# Fitting a minibinder to a helical face of chorismate mutase

This site on a Carnobacteriaceae chorismate mutase mixes greasy and charged chemistry. A loop bearing isoleucine and tyrosine leads into helices where small nonpolar side chains lie among acids and other polar groups. A binder has to cover the nonpolar patches without stranding their polar neighbors away from water.

Target sequence: MLENERKSIDEIDRQLVALFEKRMHVTKKIAQVKSENQLPIYDAVREAAVIDKVIQYLTDDSLSEELSQFYVSLMNISKNYQEKTSK

Starting binder, 91 residues: MDEEVREAVNRAAEAIESGDLSEEELRALAESIMEAIEEEYEREGSVDVSEFGRYLLALMYGSKERPRFRELLSYMEEYAKEKGEFYSSSQ

Predicted starting complex, target first:
Amino acid sequence: MLENERKSIDEIDRQLVALFEKRMHVTKKIAQVKSENQLPIYDAVREAAVIDKVIQYLTDDSLSEELSQFYVSLMNISKNYQEKTSK
Amino acid sequence: MDEEVREAVNRAAEAIESGDLSEEELRALAESIMEAIEEEYEREGSVDVSEFGRYLLALMYGSKERPRFRELLSYMEEYAKEKGEFYSSSQ
Repeated sequence: MLENERKSIDEIDRQLVALFEKRMHVTKKIAQVKSENQLPIYDAVREAAVIDKVIQYLTDDSLSEELSQFYVSLMNISKNYQEKTSK
Repeated sequence: MDEEVREAVNRAAEAIESGDLSEEELRALAESIMEAIEEEYEREGSVDVSEFGRYLLALMYGSKERPRFRELLSYMEEYAKEKGEFYSSSQ
């Protein structure tokens, strides 16, 4: 009954995983070149700006709150990974 | 989020909603918010990044003046960039 929809979700998930890996690698690389003197408070402003930017990528505005929550989680996960693997 | 930071954000939001705000005035409000955040950091040793971002975005997306809030955010980001670049100066 829903077999085609489930196959579509599986393919989408493969793409999401690939993009997740790419994003994790890029943000780690960026973190490695950041100055030690950059204060954490400026991250608050930058993160708000990132969320506003990605909401603007949407063609379906009804997803704005969901995308925002997704990116808050994504950025937190990324920062935790950077701290865990920092050398 | 510190009470002084929240008050600075609220003042900026109220000014934006009043509707008659020059670029110079909006930049001054952005600077005032960033100074309040810096004072919290100096006093507390930390700032709740997620709470600040959520509060600002909620005001922005709940307002008809969203473009002006976006300008405010861009001036705050510019302030943060200038502080970082000043201490990371190149040859």

The structures here are computed models, so read every effect on binding as a prediction. Each step mutates the current lead, initially the starting binder, and is compared with it.

## The target's loop and the helix after it

Step 1 is A80W+S88T. Binder A80, in helix 4, rests against target Y42, while S88, in a loop, has no lasting contact. Should the binder carry both mutations, its affinity is predicted to fall, so neither is kept. W80 still meets Y42, and T88 only grazes target I30 and K34. Tryptophan may be too bulky here, but the pairing leaves the cause open.

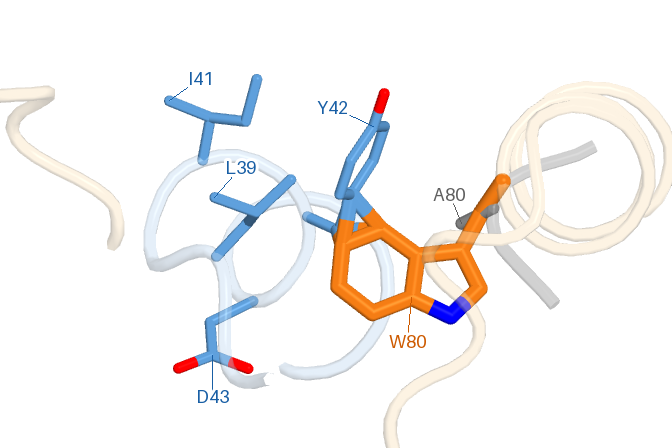
A80W beside target L39, I41, Y42 and D43, with the old side chain gray, the new one orange and target residues blue. In every panel, a dashed line is a polar contact in that particular model; the discussion ignores those that don't recur across predictions.

Step 2, L57F, enlarges a helix 3 leucine that lies against target A48 and I51. The computed verdict is detrimental, and leucine stays. The model cannot place this variant reliably; the ring may not fit the existing arrangement.

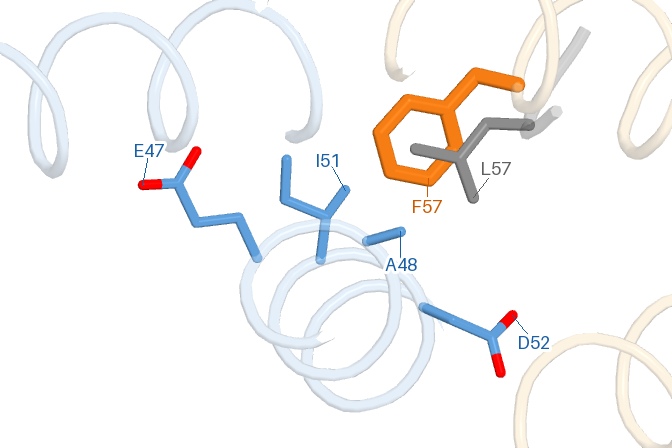
L57F with target E47, A48, I51 and D52.

Step 3, R54D, reverses the charge of a helix 3 residue with no regular target partner. This binder is expected to bind more weakly than the current lead and is set aside. Its position on the target is uncertain, so contacts offer no explanation, though an added acid could be unwelcome near an acidic face.

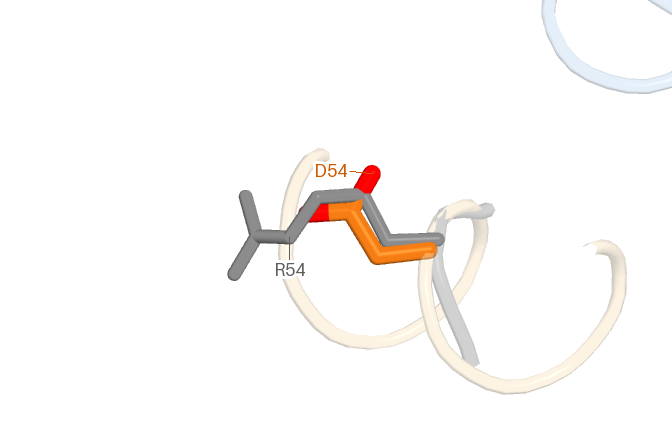
R54D overlaid on the earlier design's pose, with no target residue near enough to draw.

Step 4, Y41S, removes a helix 2 ring that leans on target I41. With serine there, predicted affinity holds steady, and the lead is unchanged. S41 still touches I41, suggesting that the ring adds little.

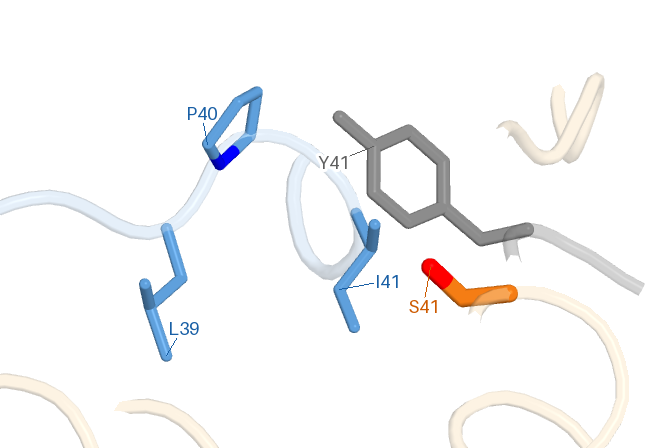
Y41S next to target L39, P40 and I41.

## The patch around target A48, I51 and D52

Step 5, L57Q, puts an amide in place of the leucine covering target A48 and I51. The modeled effect is harmful, and the mutation is dropped. No dependable pose emerges. Glutamine is probably a poor cover for nonpolar side chains, which offer its amide no hydrogen bonds.

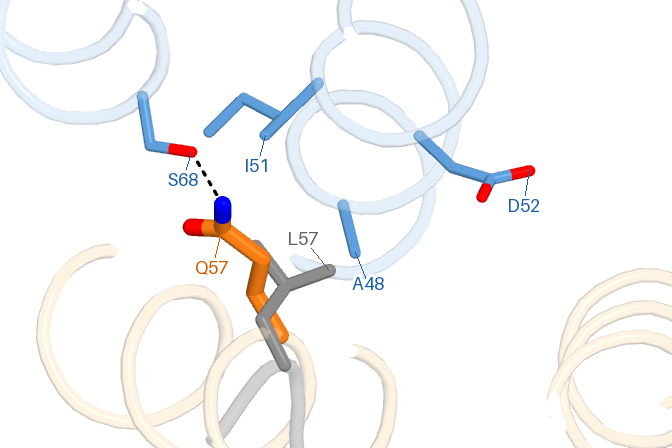
L57Q among target A48, I51, D52 and S68.

Step 6 is E4R+M60F. Binder E4, in helix 1, has no stable contact, and M60, in helix 3, touches target D52. Predicted binding is weaker than the lead's, so both are discarded. The docking is uncertain, and the effect of the charge reversal cannot be separated from that of the rigid ring.

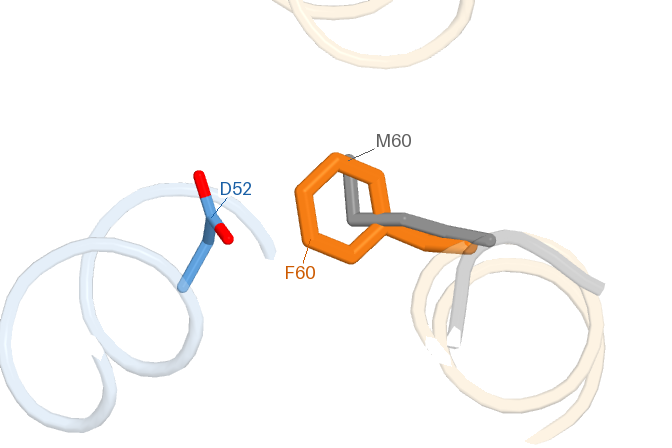
M60F near target D52, with the variant superimposed on the earlier design's pose.

Step 7 is G53N+L57F, both in helix 3. Binder G53 just brushes target A48, and L57 covers A48 and I51. With this pair, affinity is predicted to rise, and the variant becomes the current lead.

N53 hydrogen-bonds to the backbone of target A44 and lies against A48 and I51, while F57 keeps the leucine's partners and adds target S68. The binder shifts: its V49 reaches target E47, its R54 target V72, and its Y61 target S64. In exchange, it loses the hydrogen bond from Y61 to target D52 and the contacts of R70 with target Q56 and L73 with target A49. Since L57F alone is unfavorable in the model, asparagine may anchor a pose that accommodates the ring. G53N is not tested alone, so the gain belongs to the pair.

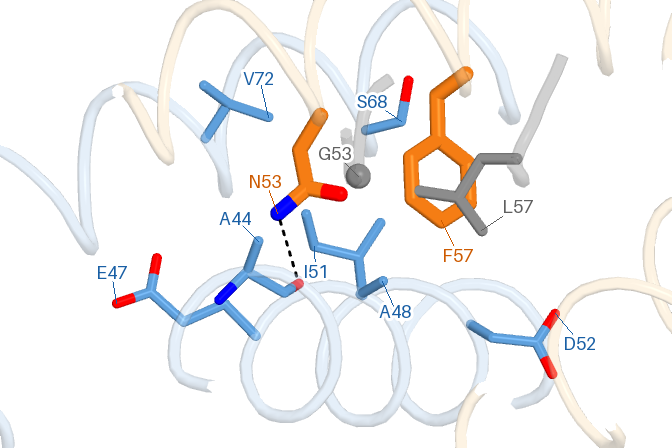
G53N+L57F with target A44, E47, A48, I51, D52, S68 and V72.

## The edge at target E65 and S68

Step 8, Y61D, replaces a helix 3 tyrosine now resting on target I55, S64 and E65. The computed verdict is beneficial, and the mutation joins the lead. The new aspartate touches E65 and hydrogen-bonds to target S68, while binder F57 extends to I55. Binder R54 loses target V72, and binder R66 loses a salt bridge to the target's own D61. A short hydrogen-bond acceptor seems to suit this polar edge, even beside a glutamate, with F57 taking over the nonpolar contact.

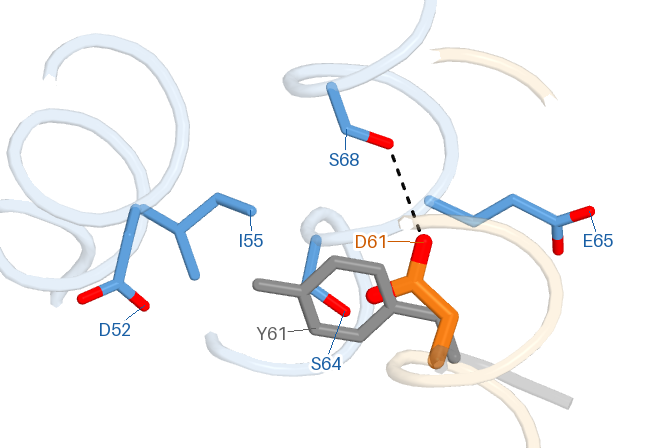
Y61D with target D52, I55, S64, E65 and S68.

## Binder helices 4 and 2

Step 9, K83G, strips away a helix 4 lysine that lies along target Y42. This binder is predicted to bind less tightly than the lead, so lysine remains. G83 has no persistent contact. Losing the lysine's hydrocarbon stem probably exposes the ring, and glycine may also loosen the helix.

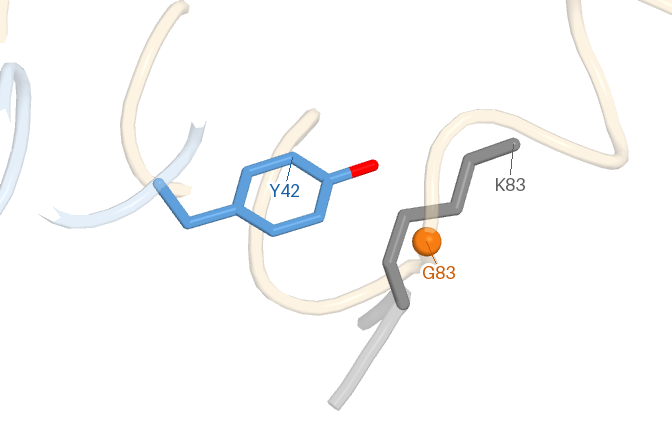
K83G beside target Y42.

Step 10, L73Q+A80T, alters helix 4 where L73 meets target D52 and A80 meets target Y42. Should both become polar, affinity is expected to fall sharply, and the pair is rejected. The model finds no trustworthy placement. Lost nonpolar packing or threonine's poorer fit in helices could be responsible, but neither mutation is isolated.

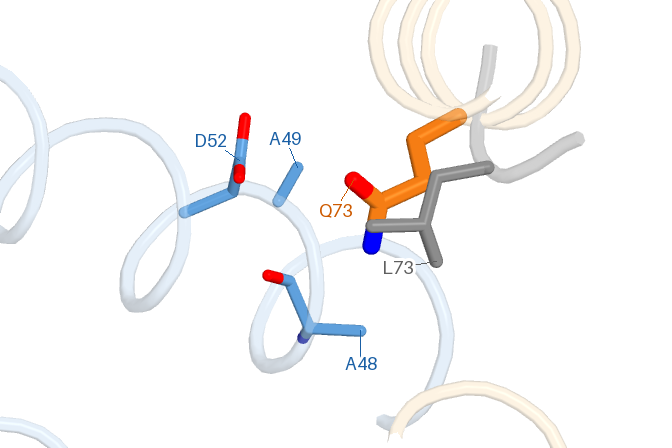
L73Q near target A48, A49 and D52.

Step 11, I37L, reshapes a helix 2 side chain that only skims target I41. The predicted effect is inconsequential, and I37 stays. L37 sits more fully against I41, a reminder that extra contact need not improve a design.

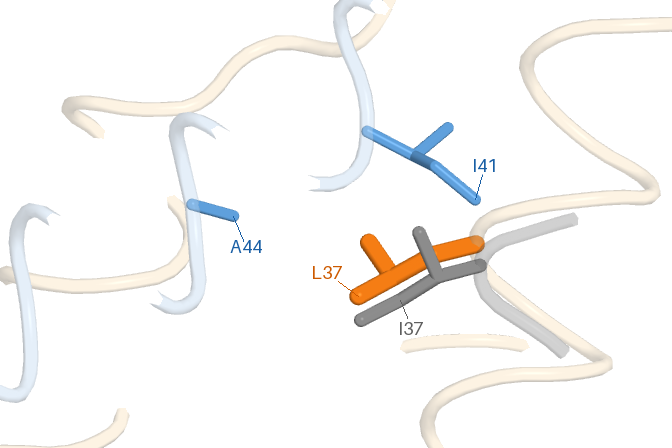
I37L with target I41 and A44.

## The backbone of target A44

Step 12 is I16A+N53S. Binder I16, in helix 1, has no consistent target contact; N53 bonds to the backbone of target A44 and touches A48 and I51. Modeled binding is far weaker than the lead's, so neither mutation survives. The pose becomes unreliable. Serine may be too short to replace asparagine, or trimming I16 may destabilize the binder's fold.

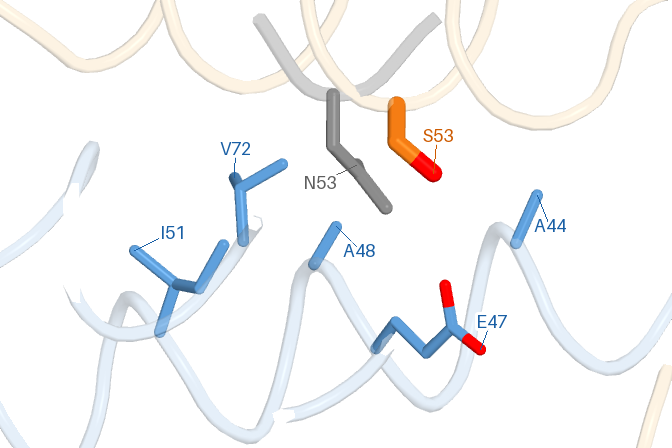
N53S with target A44, E47, A48, I51 and V72.

Step 13, V49L, lengthens a helix 3 valine that contacts target D43, A44 and E47. With leucine, predicted affinity drops steeply, and the lead stands. L49 keeps the same partners and binder R54 regains target V72, but binder N53 loses its bond to the A44 backbone. The extra bulk probably wedges the helix out of hydrogen-bonding position.

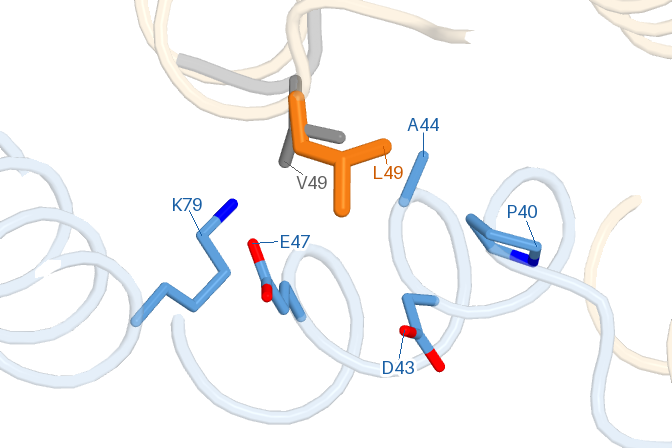
V49L among target P40, D43, A44, E47 and K79.

Step 14, V49S, makes that same valine, against target D43, A44 and E47, smaller and polar. The computed verdict is favorable, and this variant becomes the lead. S49 no longer presses on the two acids, but touches A44 and hydrogen-bonds to its backbone. Binder R54 again reaches target V72, which cannot by itself explain the gain because it also happens with leucine. A small hydroxyl likely allows a close approach and satisfies a backbone group that valine can only cover.

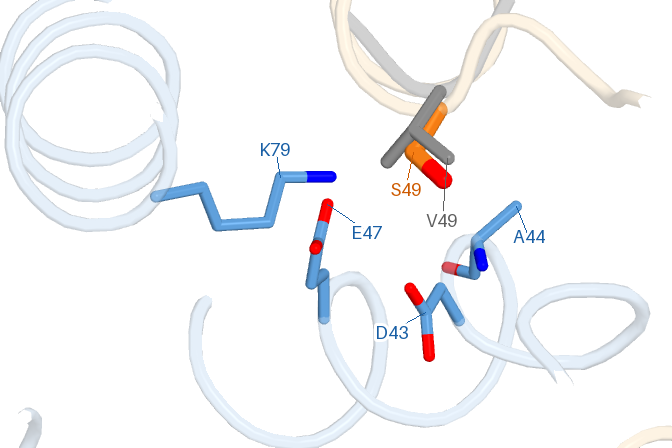
V49S with target D43, A44, E47 and K79.

## The binder's tail and the target's loop

Step 15, Q91N, shortens the binder's C-terminal residue, which has no settled target contact. This binder is expected to bind about as well as the lead, which is retained. N91 also stays clear of the target. A salt bridge appears between binder R66 and target D52, with no evident benefit.

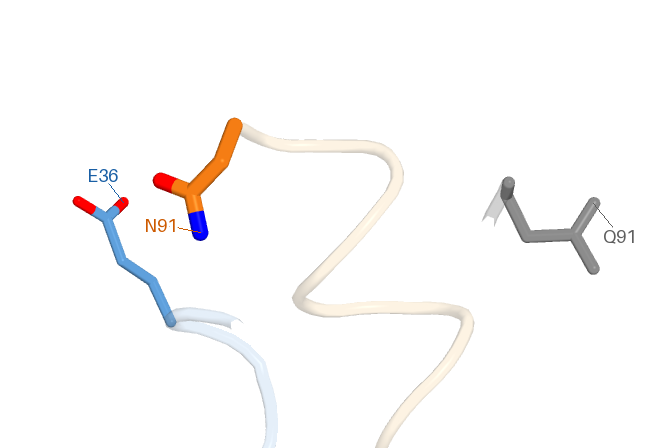
Q91N near target E36, with the old binder overlaid on the new pose.

Step 16 is E38R+A80S. Binder E38, in helix 2, touches target I41 and hydrogen-bonds to Y42, the ring that binder A80 also meets. With both mutations, affinity is predicted to decline, and they are left out. R38 still touches I41 and S80 still touches Y42, but the hydrogen bond is gone. Arginine cannot accept a bond from the tyrosine hydroxyl, a plausible cause, although A80S may contribute.

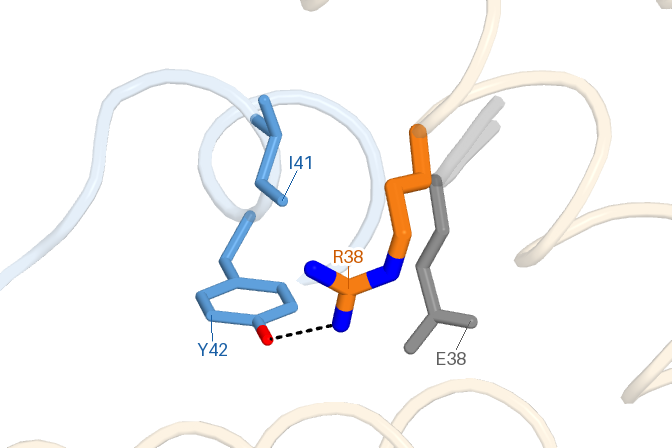
E38R beside target I41 and Y42.

## What this target wants

The best design is the lead from step 14, carrying V49S+G53N+L57F+Y61D. It is predicted to bind far better than the starting binder, with a confidently modeled interface.

Final binder: MDEEVREAVNRAAEAIESGDLSEEELRALAESIMEAIEEEYEREGSVDSSEFNRYLFALMDGSKERPRFRELLSYMEEYAKEKGEFYSSSQ

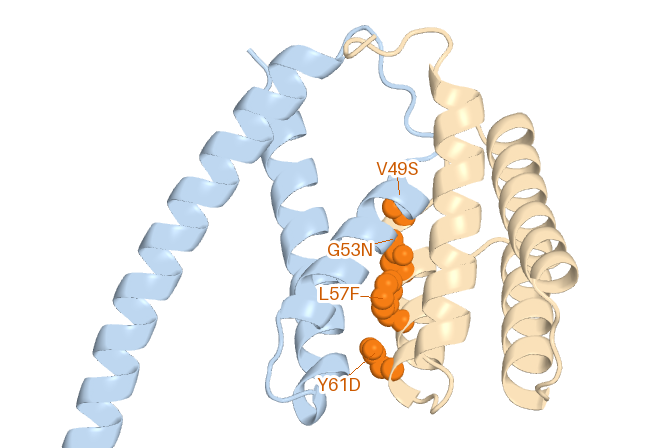
The final complex, with the target pale blue, the binder pale orange and side chains that differ from the start as orange spheres.

The predictions favor a binder helix 3 that flanks a nonpolar contact with short polar side chains. Serine at 49 and asparagine at 53 bond to the backbone of target A44. Phenylalanine at 57, favored together with N53, spreads over target A48, I51, D52, I55 and S68, and aspartate at 61 bonds to S68. On the same helix, S50 bonds to target N76, F52 covers A44, and R54 reaches V72.

Around target Y42, the models favor keeping the binder's hydrogen-bond acceptor E38, the long K83 and the small A80, although 38 and 80 are only ever changed alongside another position. Binder M34, M76 and E77 cover target V45, while L73 and a salt bridge from R70 engage target D52. The substitutions tried at binder positions 37, 41 and 91 make little difference.

The predictions argue against extra bulk at binder position 49, glycine at 83 and, at least in the starting design, an acid at 54 or glutamine at 57. They also favor judging neighbors together, since the phenylalanine at 57 that is unfavorable alone belongs to the best design.